# Design review: a minibinder for a Eubacterium YraN family protein

The target is a YraN family protein from Eubacterium.

Target sequence: MNRRNIGSLYEEIAVNYLKDNNYTIIEQNFRCKAGEIDIIAFKDGILRFVEVKYRKDTKYGYAVSAVTDHKKHRLEKAAMWYLNIHSEFQEMQCSFDVIAIQGDNVEYIFNSFSSF

Starting binder: SLKEKFKSLLKLVKKVVAHESENSGDIDPSTVSFVYSVMDKVDNSEDFEKLSAEELFSFMKEIYERLKDNPRVGDMVTYVYNRMKSLIESQ

In silico complex, binder last:
């Protein structure tokens, strides 16, 4: 059993969800000076920059918390950095997706940032 | 150049195969070994200089045939195969 903090556990849950749904995992925990990306995955010809969010389980169920403008900006900058150093992705479509984990529930939200 | 584009695409294939083999081991070991042997040639400047774009595509075709049905890497492998095929056919 890997020794990980709570955030790493939720990222592992998200990775397993992606693998079970036939996503290709390209990279995890990419960090640069501009920001960080939890998971970089690929499916259906789209390079997917995935943010993992954990929500406190509630009786009434809350909507997925909006990603703050600051965090969205940092994620976008990190993705731009990643694409600049990885020419192999030069012609791929990209999306910014969210995996929200609440208790035992995992929800995948496509293109969470691209249509605002 | 076409050959440099193929090198970049093959590096992507190695990256996803390495990640999958390290985390699950569901890829047949001889296939992992083949992918690494291809990349050893690609990363060695003398070996790479001797390779043609068509030979690089042949390597990718073999990788595709071995991995196209893998539930985690097959999609990426198929994408790269089709991309290289399209680039060769447009020459």
């Amino acid at each position: 059993m890997n020794r990980r903090n709570i955030g790493s556990l939720y990222e592992e849950i998200a990775v397993n969800y992606l693998k079970d749904n036939n996503y290709t995992i390209i990279e995890q925990n990419f960090r640069c000076k501009a920001g960080e990306i939890d998971i970089i995955a690929f499916k259906d010809g789209i390079l997917r920059f995935v943010e993992v969010k954990y929500r406190k389980d509630t009786k009434y169920g809350y909507a997925v918390s909006a990603v703050t403008d600051h965090k969205k900006h940092r994620l976008e900058k990190a993705a731009m950095w990643y694409l600049n150093i990885h020419s192999e992705f030069q012609e791929m479509q990209c999306s910014f997706d969210v995996i929200a984990i609440q208790g035992d529930n995992v929800e995948y939200i496509f293109n969470s940032f691209s249509s605002f | 150049s076409l050959k440099e584009k193929f090198k970049s695409l093959l590096k992507l294939v190695k990256k996803v195969v390495a990640h999958e083999s390290e985390n699950s081991g569901d890829i047949d070991p001889s296939t992992v070994s083949f992918v690494y042997s291809v990349m050893d040639k690609v990363d060695n400047s003398e070996d790479f200089e001797k390779l043609s774009a068509e030979e690089l595509f042949s390597f990718m075709k073999e990788i595709y045939e071995r991995l196209k049905d893998n539930p985690r890497v097959g999609d990426m492998v198929t994408y790269v195969y089709n991309r290289m095929k399209s680039l060769i056919e447009s020459q």

Every structure here is modelled, and each effect on binding comes from a computed interface score rather than an experiment.

## 1. S8H/P71Q

S8H/P71Q is a poorer predicted binder than the starting design, which remains the template. In binder helix 1, S8 rests against target E88, whereas the larger histidine only grazes S87 and E88. Binder loop position 71 brushes target N22 as either proline or glutamine. A looser fit at position 8 or lost loop rigidity could be responsible.

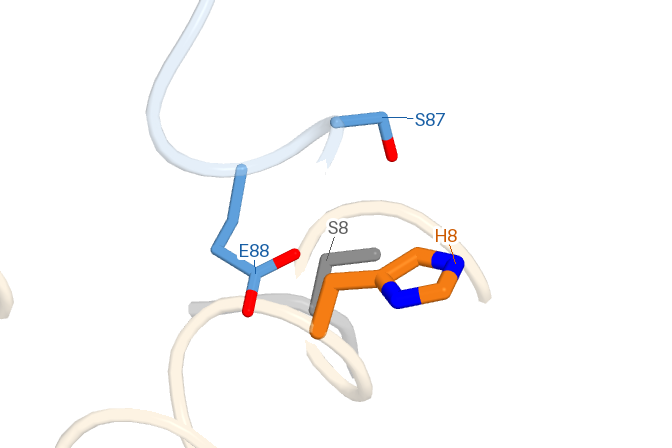
S8H beside target S87 and E88, with the old side chain gray, the new one orange and target residues blue, as in all close-ups. Dashes in these pictures mark polar contacts in a single prediction; the discussion ignores those that don't recur across predictions.

## 2. K15Y/N23S

Predicted binding is weaker with K15Y/N23S. In helix 1, K15 lies against target I26 and E27 and forms a salt bridge with the latter. Tyrosine has no charge to offer and only skims I26 and H86. Binder position 23 stays marginally in touch with target K19, so the loss at position 15 is the likelier cause, though it is not isolated.

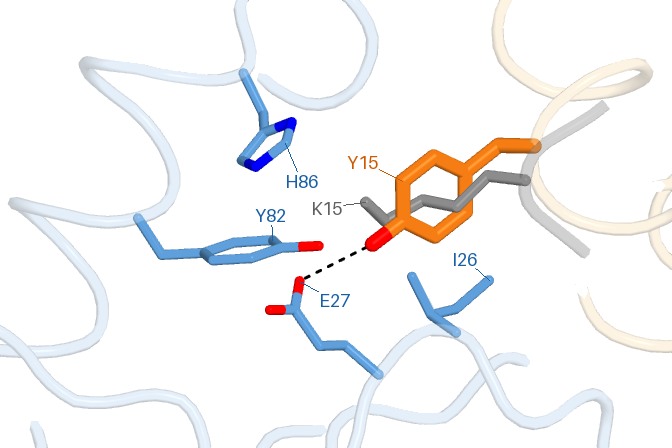
K15Y with target I26, E27, Y82 and H86.

## 3. G74K

G74K is predicted to be neutral and is not kept. Neither glycine nor lysine at this helix 5 position holds a contact with the target, so the added charge has no evident partner.

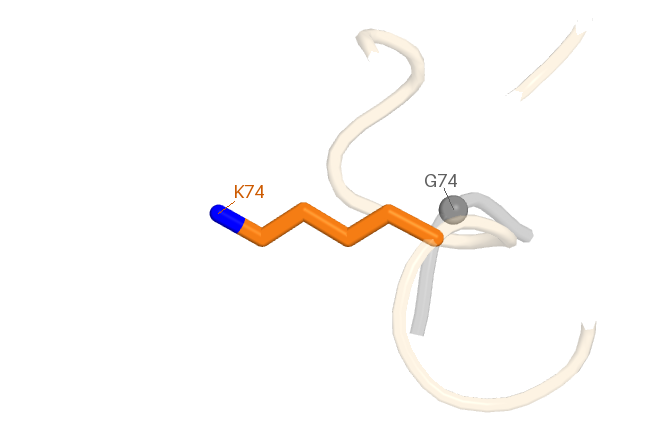
G74K, with no target residue near enough to draw.

## 4. L12E/Y79A

L12E/Y79A is far inferior by the score. In the template, L12 of helix 1 sits against target E88 and F89, while Y79 of helix 5 covers target F42 and M92. The variant cannot be placed reliably, so its contacts are unknown. An acid beside E88 and the removal of a ring from a hydrophobic patch are both plausible liabilities.

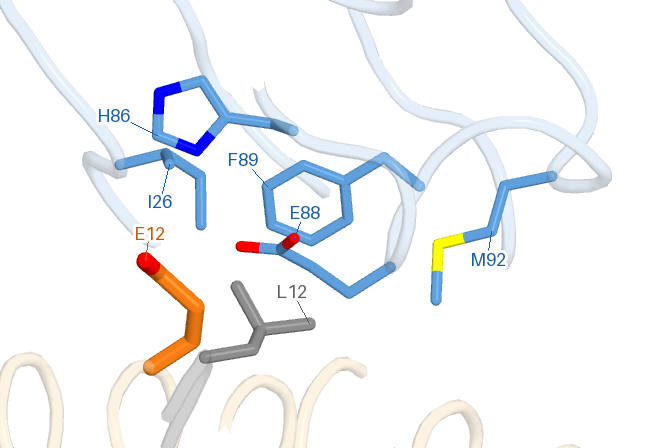
L12E with target I26, H86, E88, F89 and M92.

## 5. D75K

D75K is predicted to diminish binding. D75, in helix 5, touches target F42 and hydrogen-bonds to the backbone of D44, despite their like charges. Lysine might seem a natural partner for D44, but the variant's docking is uncertain. The backbone bond, which lysine cannot accept through its side chain, may be worth more than relief from repulsion.

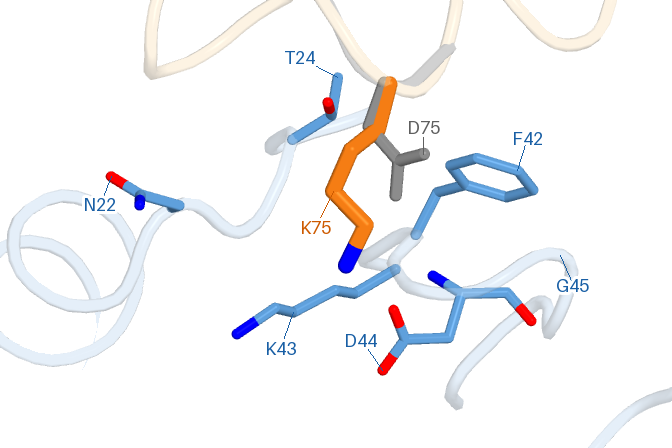
D75K laid onto the earlier design's pose, with target N22, T24, F42, K43, D44 and G45.

## 6. H19K

H19K is a better predicted binder and becomes the template. The histidine in helix 1 leans on target I25 and hydrogen-bonds to Q28. Lysine keeps the I25 contact but loses the bond, so the contacts do not explain the gain. A positive charge may suit the strand that carries target E27, although no such salt bridge appears here.

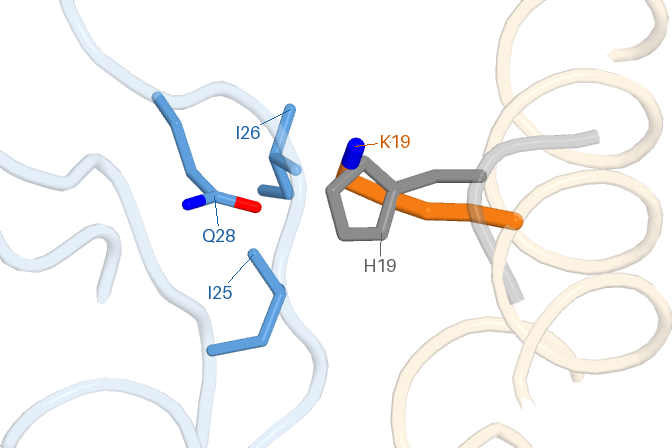
H19K with target I25, I26 and Q28.

## 7. S8K/L12A

S8K/L12A is predicted to boost binding, and both mutations join H19K in the template. S8 only grazes target S87 and E88 in the preceding model, while lysine settles against S87. Alanine still reaches E88 and F89, as leucine does.

Binder K15 gains target F89 but loses its salt bridge to E27. Binder Y79 gains target G45, and D75 leaves F42. A smaller residue 12 may let the helices seat differently, and lysine may suit the acidic surroundings, but neither mutation can be credited alone.

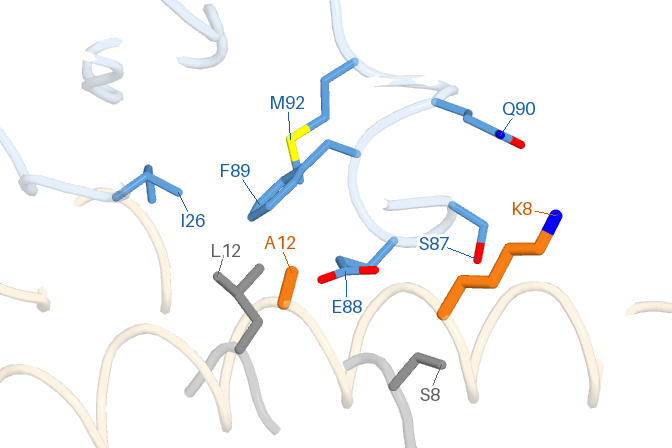
S8K/L12A with target I26, S87, E88, F89, Q90 and M92.

## 8. Y79V

With Y79V, predicted binding is much weaker. Tyrosine spans target F42, G45 and M92, while valine reaches only F42. New contacts from binder K15 to E27, D75 to F42 and M76 to F89 do not compensate. Hydrophobicity alone seems insufficient here without the reach and breadth of the ring.

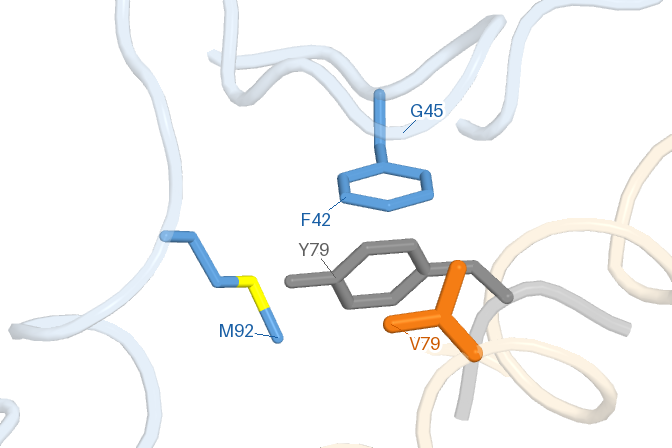
Y79V with target F42, G45 and M92.

## 9. Y79Q

Y79Q is predicted to be deleterious, though less so than valine. Glutamine retains target F42 and G45 and adds D44, but gives up M92. Elsewhere, binder K8 gains target E88 and binder K19 loses I25. Length appears to recover part of what tyrosine provides, but a polar amide is probably a poor replacement for its aromatic face.

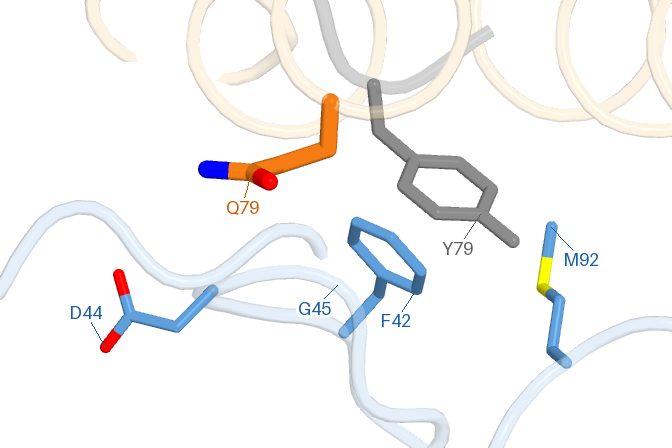
Y79Q with target F42, D44, G45 and M92.

## 10. A12L/M76R

A12L/M76R is a far poorer predicted binder. In the template, A12 meets target E88 and F89, and M76 of helix 5 lies against target F42. No dependable binding mode emerges for the variant. Since earlier templates accommodate leucine at position 12, suspicion falls on arginine bringing charge into a hydrophobic site, although the pair is not separated.

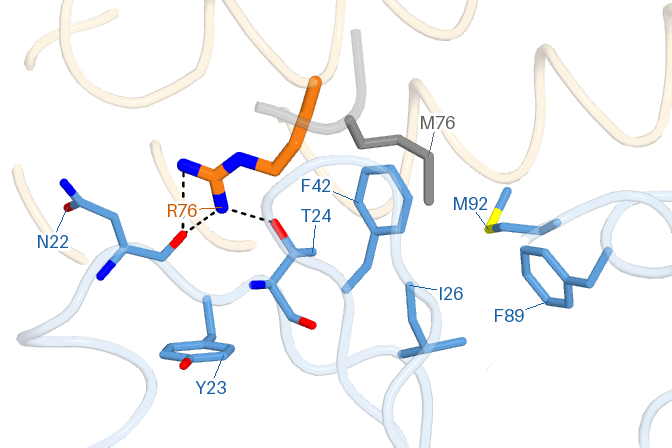
M76R with target N22, Y23, T24, I26, F42, F89 and M92.

## 11. A12D/R83K

A12D/R83K is inferior by the score. Aspartate keeps alanine's contact with target F89 but puts negative charge next to E88. In helix 5, lysine forms a salt bridge with target E91, which R83 scarcely reaches.

Helix 1 also rearranges its contacts: K8 trades packing against target S87 for a hydrogen bond, K8 and L9 meet E88, and K15 loses I26 and F89. Repulsion at position 12 plausibly outweighs the new salt bridge, consistent with the earlier variant containing L12E.

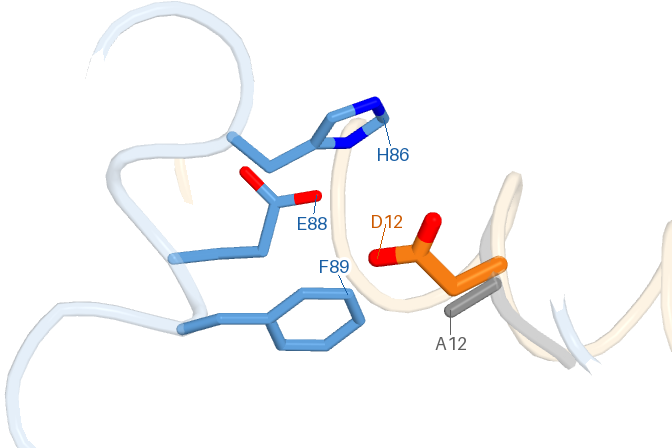
A12D, with the old binder laid onto the new pose, beside target H86, E88 and F89.

## 12. R72Y

R72Y leaves predicted binding about the same, and the template stands. Binder loop residue R72 lies along target K19, hydrogen-bonds to its backbone, and uses its own backbone to bond to target T24. Tyrosine preserves the packing and the T24 bond but drops the bond to target K19.

Binder K8 also gains target E88, and salt bridges join binder K15 to target E27 and binder E20 to target K19. Arginine seems replaceable by another large side chain, perhaps with help from these gains.

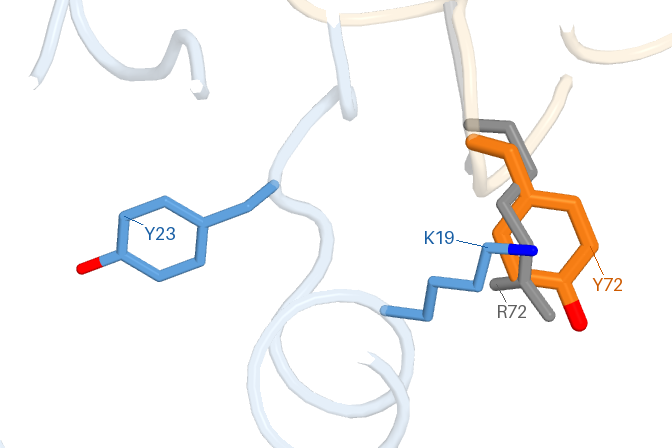
R72Y with target K19 and Y23.

## 13. P71G/R72V

P71G/R72V is predicted to be strongly deleterious. The binder loop loses its light touch on target N22 and its hold on target K19 and T24. A salt bridge from binder K8 to target E91 and a contact from M76 to F89 do not make up for this. Valine may be too short, glycine may loosen the loop, or both.

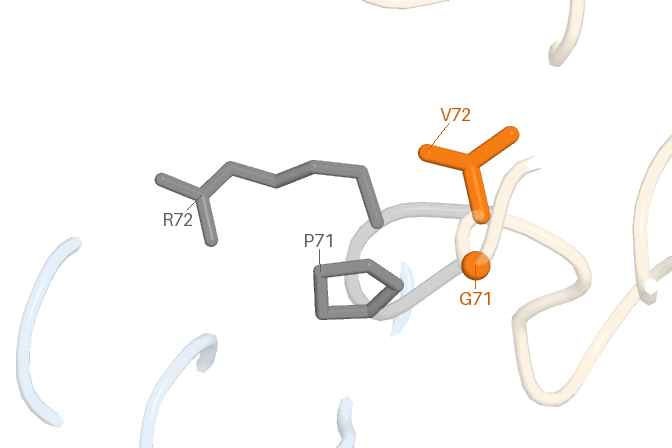
P71G/R72V, with the old binder laid onto the new pose and no target residue near enough to draw.

## 14. R83N

The score is essentially unchanged by R83N, which is not adopted. A marginal contact with target E91 disappears, while binder K15 regains its salt bridge to E27. Position 83 appears peripheral in this template.

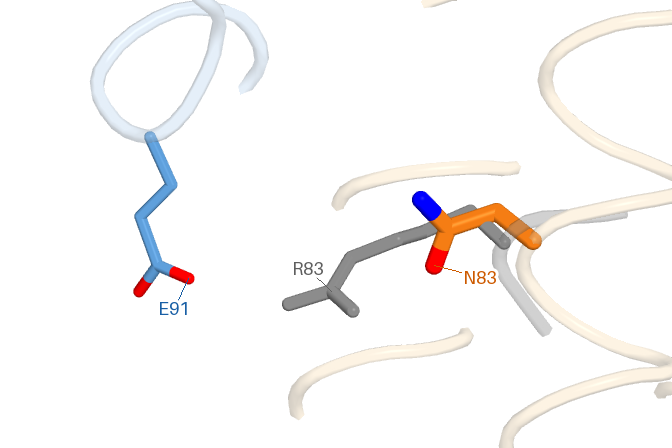
R83N with target E91.

## 15. K8G/P71L

Predicted binding weakens with K8G/P71L. Glycine gives up lysine's contact with target S87 and only brushes E88. Leucine meets target N22 more fully than proline does, and binder K15 and D75 recover E27 and F42, respectively. Losing the lysine, putting glycine in a helix or freeing the loop could each outweigh those gains.

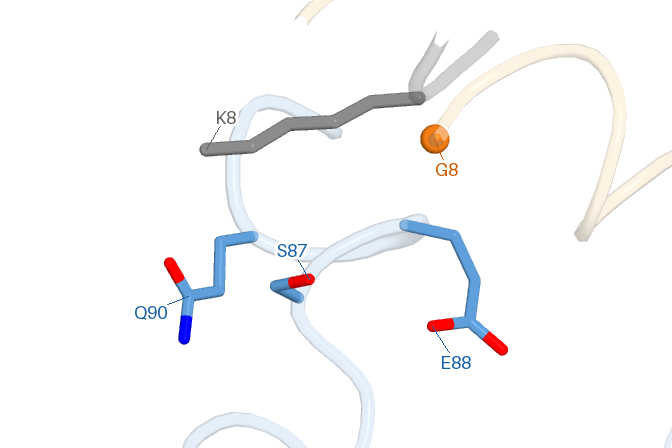
K8G with target S87, E88 and Q90.

## 16. K15W

K15W is predicted to be neutral, so lysine stays. Tryptophan retains target I26 and F89, adds H86 and hydrogen-bonds to the I26 backbone. Binder K19 meanwhile leaves I25 for a salt bridge with target E27. Unlike the earlier tyrosine, this ring is well engaged, and binder K19 now supplies a charge for E27, which may explain the tolerance.

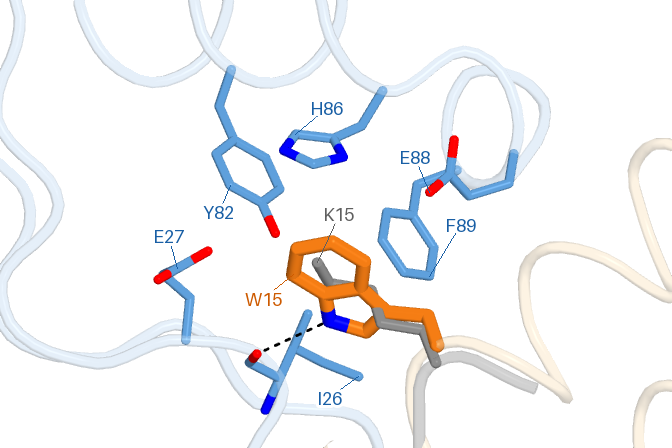
K15W with target I26, E27, Y82, H86, E88 and F89.

## 17. V16A

V16A is superior by the score and enters the template. Valine in helix 1 presses against target T24, whereas alanine only skims T24, I25 and I26. The gains lie with its neighbors: binder K8 meets target E88, K15 forms the E27 salt bridge, and binder K19 reaches Q28. Removing a branched side chain may let the helix sit more comfortably along this strand, and alanine also favors helical structure.

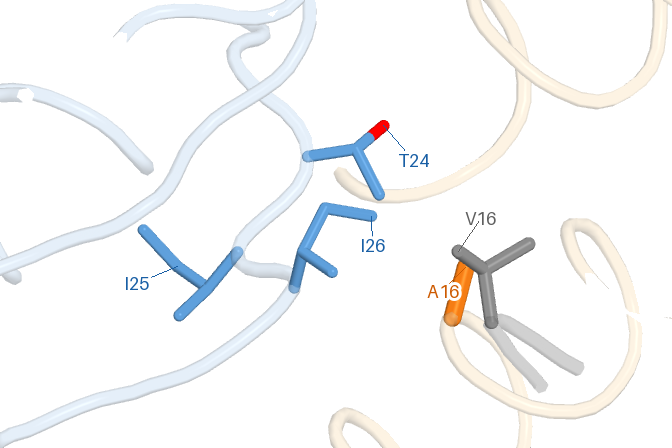
V16A with target T24, I25 and I26.

## 18. K5R/S45P

K5R/S45P makes no appreciable difference to predicted binding and is not carried forward. Arginine in helix 1 forms a salt bridge with target E91, where lysine has no lasting contact. Position 45, in binder helix 3, stays clear of the target as either residue. The bridge may be too exposed to add much, though an offsetting cost from proline cannot be excluded.

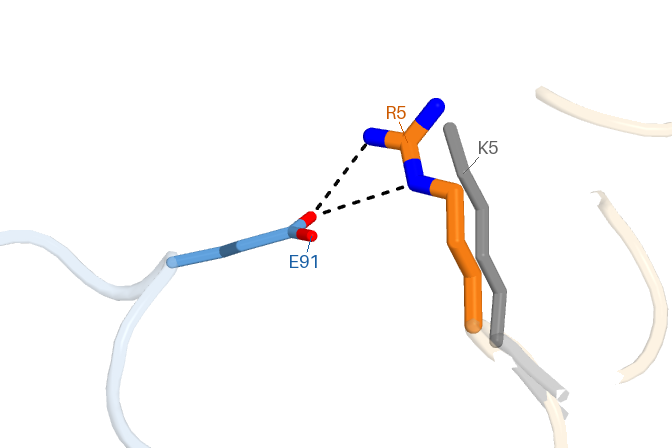
K5R with target E91.

## 19. G74K

On the current template, G74K is predicted to be neutral and is left out. Neither residue engages the target, and the loss of binder M76's contact with target I26 has no evident cost.

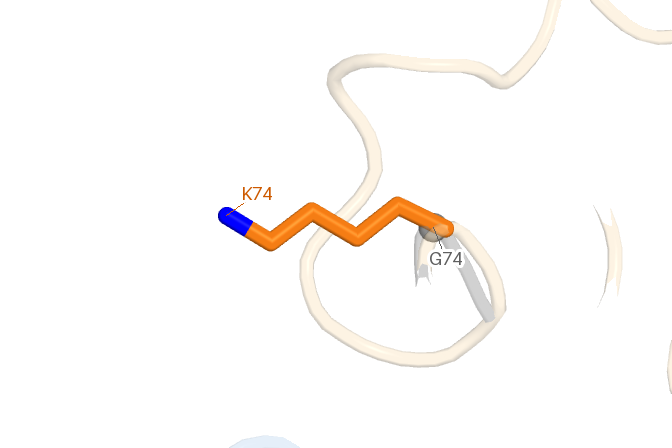
G74K, with no target residue within drawing range.

## The resulting design and what the target wants

The best design is S8K/L12A/V16A/H19K, a far better predicted binder than the start, with a confidently modelled interface.

Final binder: SLKEKFKKLLKAVKKAVAKESENSGDIDPSTVSFVYSVMDKVDNSEDFEKLSAEELFSFMKEIYERLKDNPRVGDMVTYVYNRMKSLIESQ

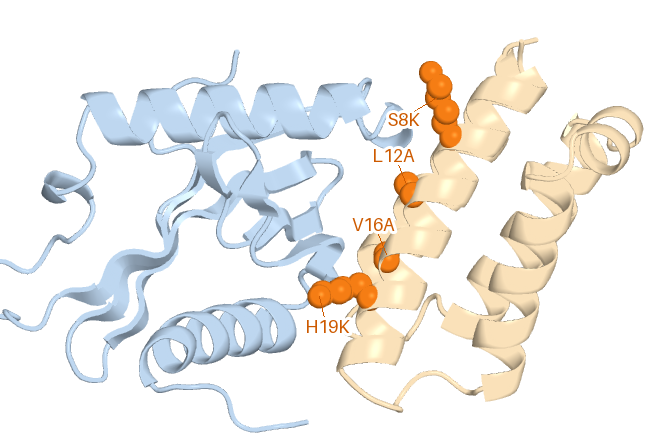
The whole final complex, with the target pale blue, the binder pale orange and side chains that differ from the start as orange spheres.

Along helix 1, the predictions favor small residues flanked by lysines. A12 faces target E88 and F89, and A16 sits near the T24–I26 strand. Binder K8 meets S87 and E88, K11 meets E88, K15 spans I26, E27 and F89, and binder K19 reaches I25 and Q28. The benefits of A16 and K19 are shown individually, but those of K8 and A12 only together. Tryptophan is tolerated at position 15.

In helix 5, the predictions favor aromatic Y79 over target F42 and G45, hydrophobic M76 against T24, I26 and F42, and D75 bonded to the D44 backbone. The preceding binder loop appears to need a large residue at position 72, arginine or tyrosine, lying against target K19 while its backbone bonds to T24. Proline is the cautious choice at 71, since every variant replacing it is inferior by the score, though each carries another mutation.

The predictions argue against valine or glutamine at binder position 79 and lysine at 75. Paired mutations also caution against acids at 12, arginine at 76 and a short side chain at 72. Lysine at 74 offers no predicted benefit, and no variant that adds a salt bridge to target E91 improves on its template.